Side-chain changes in a nanobody against a bacterial four helix bundle protein

Target, a bacterial four helix bundle protein or one domain of it: MGAEIRSHRDLRVWQLGMDLAEKIYAVTAAFPRDELYGLTSQLRRAATSIPANIAEGNARHSTREYARHISIALGSLCEVETFLELSQRLKYGDAHAIAQSLTQLAGEGRMLRGLHKSLLTKLRPTTGPNHQPPATSHQPPATSHQPPATSH

Starting binder, a 125-residue nanobody (VHH): QVQLQESGGGLVQPGGSLRLSCAASGFTGSIYAMGWFRQAPGKEREFVAASIIRFNITNYADSVKGRFTISTDNAKNTVYLQMNSLNSGDTAVYYCAATTRPTYNTGDAKEFSYWGQGTQVTVSS

Numbering ran sequentially along each chain, not by an antibody scheme. All structures and binding effects described here were inferred by computation, not observed.

The site lay mainly on target helices, around E22 to R33, with R44, A97 and the loop residue D94 also taking part. In the binder's CDR2, I52, F55 and I57 gathered around target A26, and N59 rested on A30. Binder R54 formed a salt bridge with target E22, and T58 a backbone hydrogen bond with D94. In CDR3, Y104 met target Y25 and R44, T106 hydrogen-bonded to the backbone of A29, and D108 paired with R33. Each variant was built on the best design so far, the baseline, and compared with it.

With T58R/D108Q, predicted binding was sharply reduced. In CDR2, R58 kept the backbone hydrogen bond to target D94, but the neutral Q108 in CDR3 lost the salt bridge to R33 and found no steady partner. Losing that charge pair was a plausible cause, although the larger side chain at 58 could also have contributed.

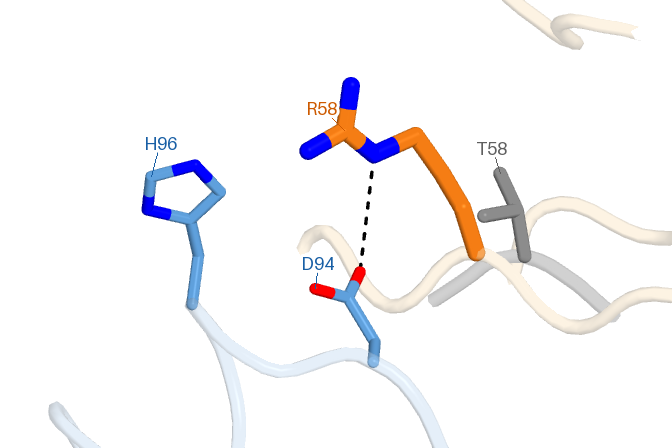
T58R beside target D94 and H96, with the old side chain in gray, the new one in orange and target residues in blue. Only one of the repeated predictions is pictured each time, with dashes for its possible hydrogen bonds; the text counts only contacts that most of the models share.

F55G made the nanobody much less likely to bind, by the model. The phenylalanine ring had covered target E22, K23 and A26. Glycine offered only a backbone hydrogen bond to K23, and the binder took a different pose. The ring seemed to anchor CDR2 on alanine and the nonpolar stems of the two charged residues.

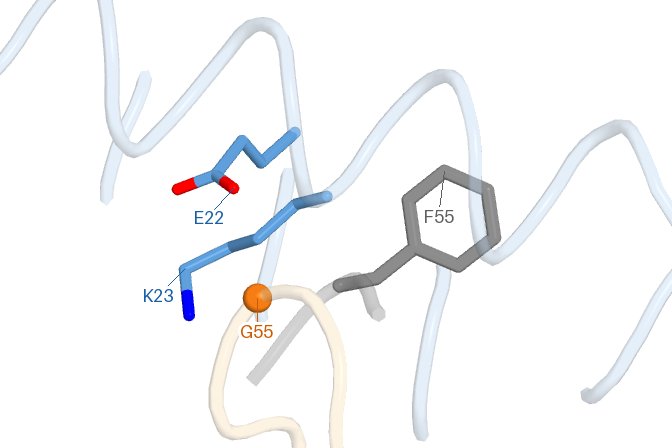
F55G with target E22 and K23, the old binder laid onto the new pose.

I52L also brought a large reduction in predicted binding. Both side chains lay against target A26, so the contacts did not explain it. Leucine branches one carbon farther from the backbone than isoleucine and may have fitted less well within CDR2.

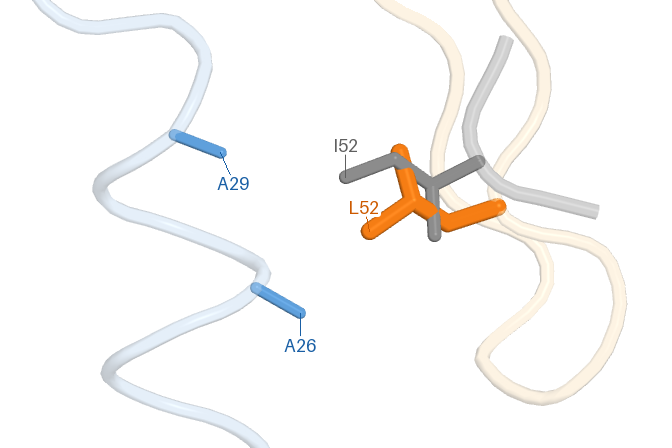
I52L near target A26 and A29.

P102Y improved predicted binding. The CDR3 proline had made no lasting contact, whereas tyrosine lay against target Y25 and hydrogen-bonded to R44. Binder N105 also gained a hydrogen bond to the backbone of target F31. A long aromatic side chain with a polar tip apparently reached surface that proline could not. This variant became the baseline.

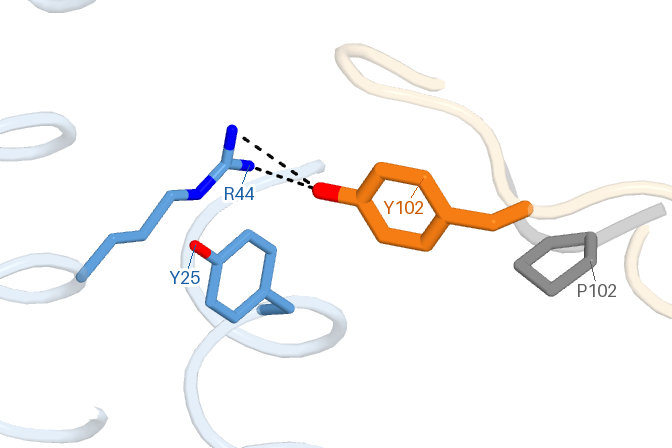
P102Y with target Y25 and R44.

After I52N, binding was predicted to be much less likely. The model could no longer place the binder with confidence. A polar amide was probably a poor substitute for isoleucine against the methyl group of target A26. Together with the leucine result, this suggested that both shape and hydrophobicity mattered at 52.

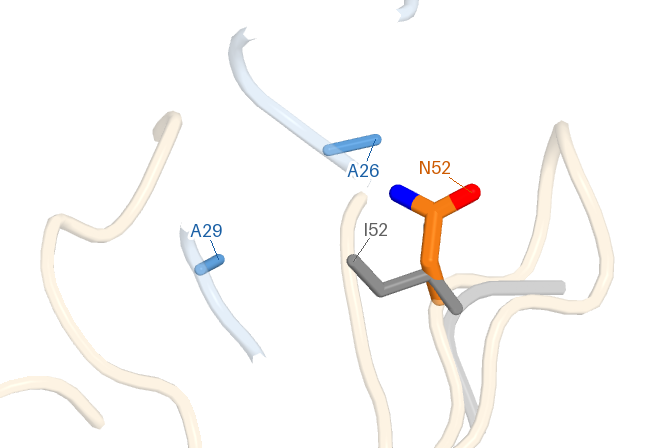
I52N near target A26 and A29.

For I57D/N105T, predicted binding fell steeply, and no reliable pose emerged. Binder I57 had covered target A26, V27 and A97, so aspartate would have brought a charge to a nonpolar patch near the acidic D94. The CDR3 change also removed the asparagine that bonded to the backbone of target F31, and the two effects could not be separated.

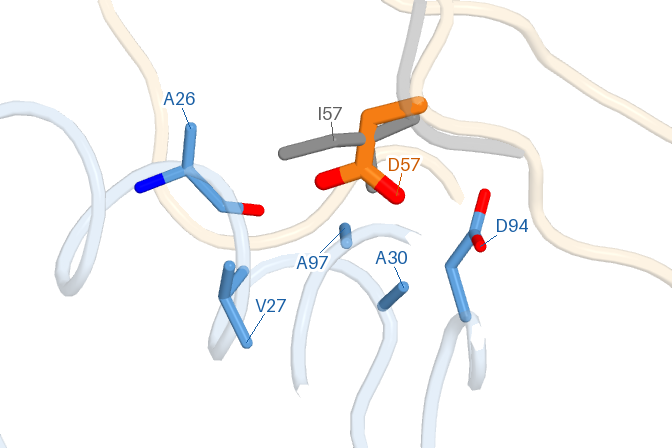
I57D with target A26, V27, A30, D94 and A97, the variant laid onto the earlier design's pose.

The Y32R/Y102G variant was far less likely to bind, by the model. In CDR1, Y32 had only grazed target A26, and arginine made a salt bridge with E22. Glycine at 102, however, gave up the contacts with target Y25 and R44. The pose shifted, with binder R54 pairing with target D19 and Y104 meeting E22, while hydrogen bonds from T58 to D94, Y104 to R44 and N105 to F31 disappeared. The new charge pairs apparently did not make up for these losses.

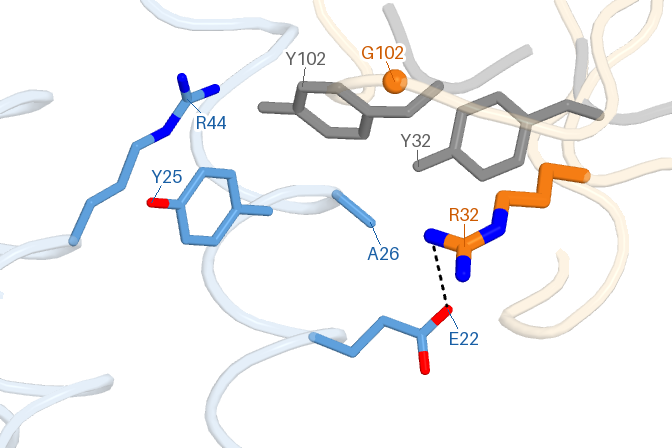
Y32R and Y102G with target E22, Y25, A26 and R44.

Predicted binding improved with I57V/F112Y. Valine, one carbon smaller than isoleucine but likewise branched and nonpolar, stayed on target A26 and V27 and lost touch with A97. Position 112 in CDR3 had no steady target contact before or after. The contacts gave no clear reason for the gain, and neither change could be credited alone. Both entered the baseline.

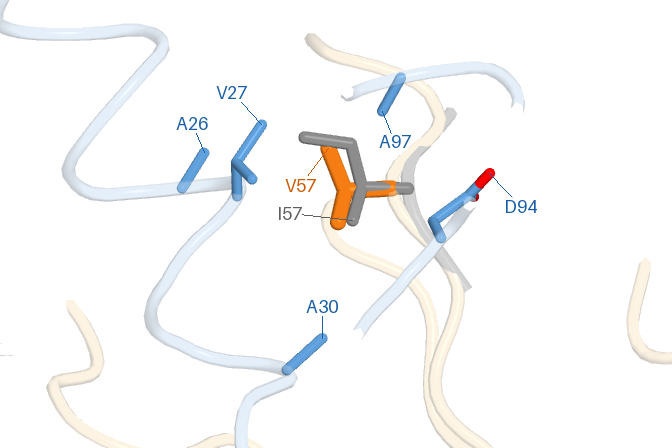
I57V with target A26, V27, A30, D94 and A97.

N105L/D108L reduced predicted binding. L105 exchanged the hydrogen bond to target F31 for a backbone-to-backbone bond with A29 and packing on A29 and A30. L108 lost the R33 salt bridge. CDR3 rearranged as well: Y102 moved from target Y25 to A29, Y104 settled on A29 and R33 and lost its backbone bond to R44, and T106 lost its backbone-to-backbone bond with A29. Leucine looked compatible with the alanines, so the cost may have come from position 108.

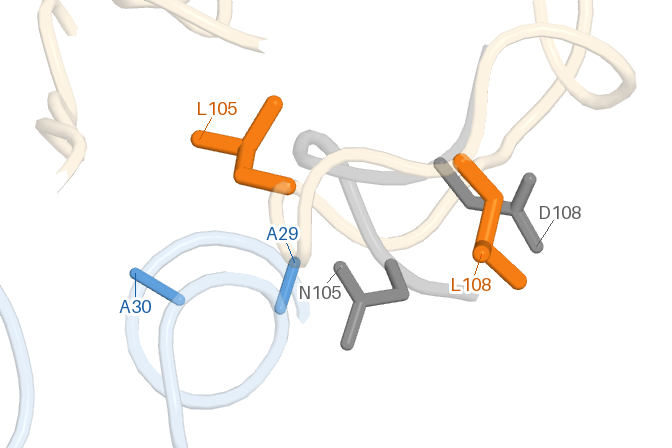
N105L and D108L with target A29 and A30, the old binder laid onto the new pose.

With N105S/D108T, the model again judged binding less likely. S105 only brushed target A29 and R33, and T108 hardly reached R33. These small, neutral side chains seemed to give up the F31 hydrogen bond and the salt bridge without adding useful packing.

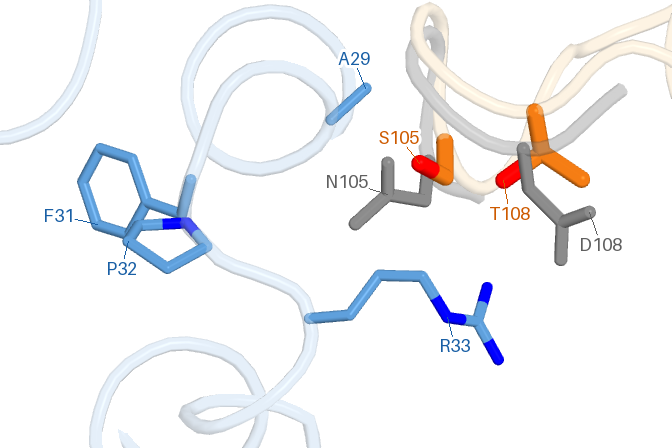
N105S and D108T with target A29, F31, P32 and R33.

F55V/V57I greatly reduced predicted binding and left the pose uncertain. Isoleucine at 57 had been compatible with earlier baselines, so suspicion fell on F55V. Valine, though hydrophobic, was probably too short to span target E22, K23 and A26 as the ring had.

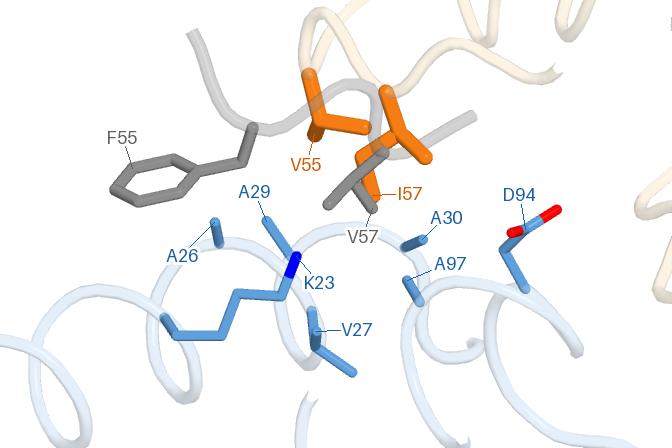
F55V and V57I with target K23, A26, V27, A29, A30, D94 and A97.

F55H/T106F left the binder much less likely to bind, by the model, which found no dependable placement. Histidine kept a ring at 55, but a smaller and more polar one. Phenylalanine at 106 removed a hydroxyl and added bulk where threonine had hydrogen-bonded to the backbone of target A29. Either change could have been responsible.

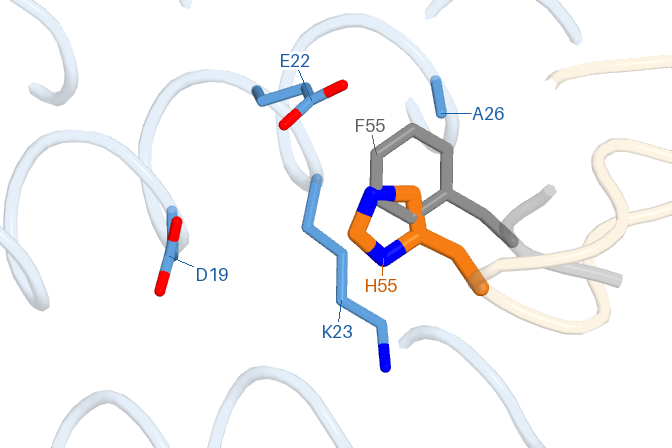
F55H with target D19, E22, K23 and A26.

V57S/Y102V produced a large drop in predicted binding, with no well-defined pose. Serine offered little nonpolar surface to target A26 and V27, and valine lacked the reach that had brought Y102 to target Y25. Both loops probably lost packing, in unknown proportions.

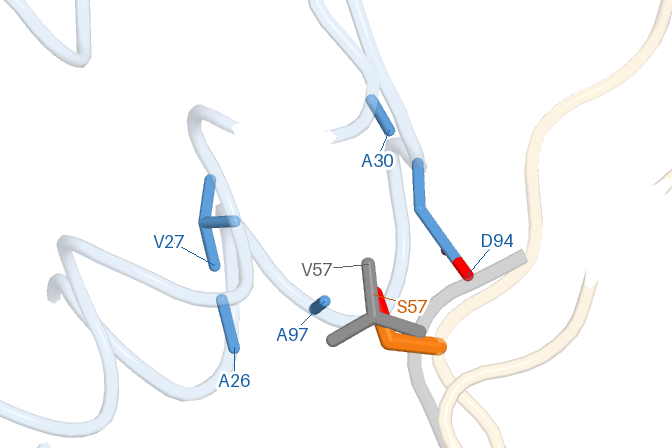
V57S with target A26, V27, A30, D94 and A97, the variant laid onto the earlier design's pose.

Under T106Y, predicted binding was strongly reduced, and the binder could not be placed reliably. Threonine had sat close enough to target A29 for backbone-to-backbone bonding. Tyrosine retained a hydroxyl, but at the far end of a ring that probably had no room there. The same crowding could have affected the earlier phenylalanine.

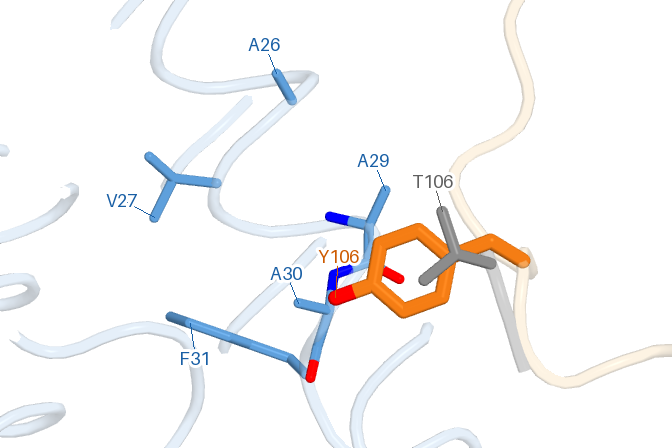
T106Y with target A26, V27, A29, A30 and F31, the variant laid onto the earlier design's pose.

R54K/N105I improved predicted binding. K54 kept the salt bridge with target E22 and also packed against it. I105 traded the F31 hydrogen bond for packing on target A29 and A30, and took over the backbone-to-backbone bond with A29 from T106. Binder Y102 left target Y25 to hydrogen-bond with E22, while Y104 lost its backbone bond to R44 and settled on A29 and L36. Position 105 behaved much as it had with leucine, but here D108 was retained. Hydrophobic cover of the alanines plausibly helped, although its share could not be separated from that of K54. Both changes were kept.

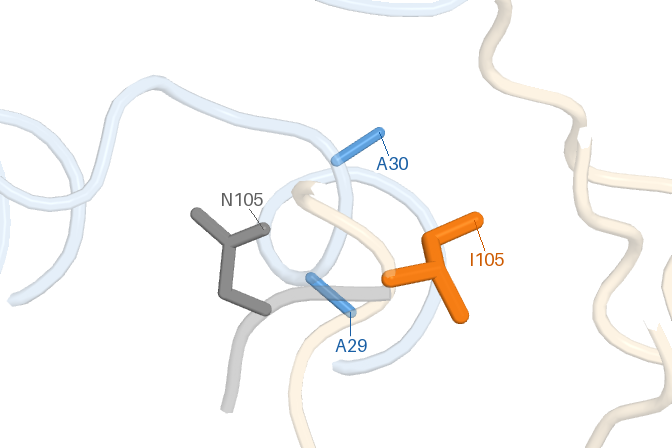
N105I with target A29 and A30, the old binder laid onto the new pose.

That variant was the best overall, carrying R54K/I57V/P102Y/N105I/F112Y. Its predicted binding was greatly improved over the start, and its interface was modelled with confidence.

Final binder: QVQLQESGGGLVQPGGSLRLSCAASGFTGSIYAMGWFRQAPGKEREFVAASIIKFNVTNYADSVKGRFTISTDNAKNTVYLQMNSLNSGDTAVYYCAATTRYTYITGDAKEYSYWGQGTQVTVSS

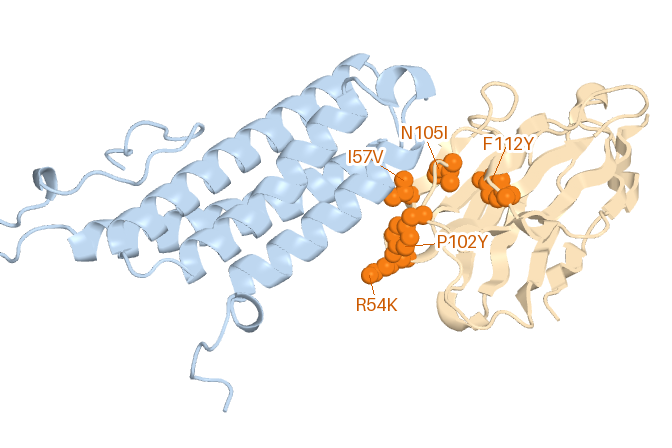
The whole final complex, with the target in pale blue, the binder in pale orange and side chains that differ from the start as orange spheres.

The predictions favored nonpolar cover of target A26, V27, A29 and A30, bordered by polar contacts. In the binder's CDR2, that meant isoleucine at 52, phenylalanine at 55 and a branched hydrophobic residue at 57, where valine reached A97 in the final model. A positive side chain at 54 paired with target E22, while T58 bonded to D94 and N59 rested on A30.

In CDR3, the predictions favored tyrosine at 102, which ended up bonding to target E22, and retained Y104 against A29, L36 and R44. Isoleucine at 105, gained together with K54, suited A29 and A30, and the compact T106 lay on A30 and R33. Target R33 appeared to want an acidic partner. Every variant that replaced binder D108 fared worse, though each carried another change and E111 supplied that salt bridge in the final model.

The changes to avoid, by these predictions, were leucine or asparagine at 52, loss of the phenylalanine at 55, and an aromatic ring at 106. Polar residues at 57 and small ones at 102 also looked unfavorable, on evidence from paired changes.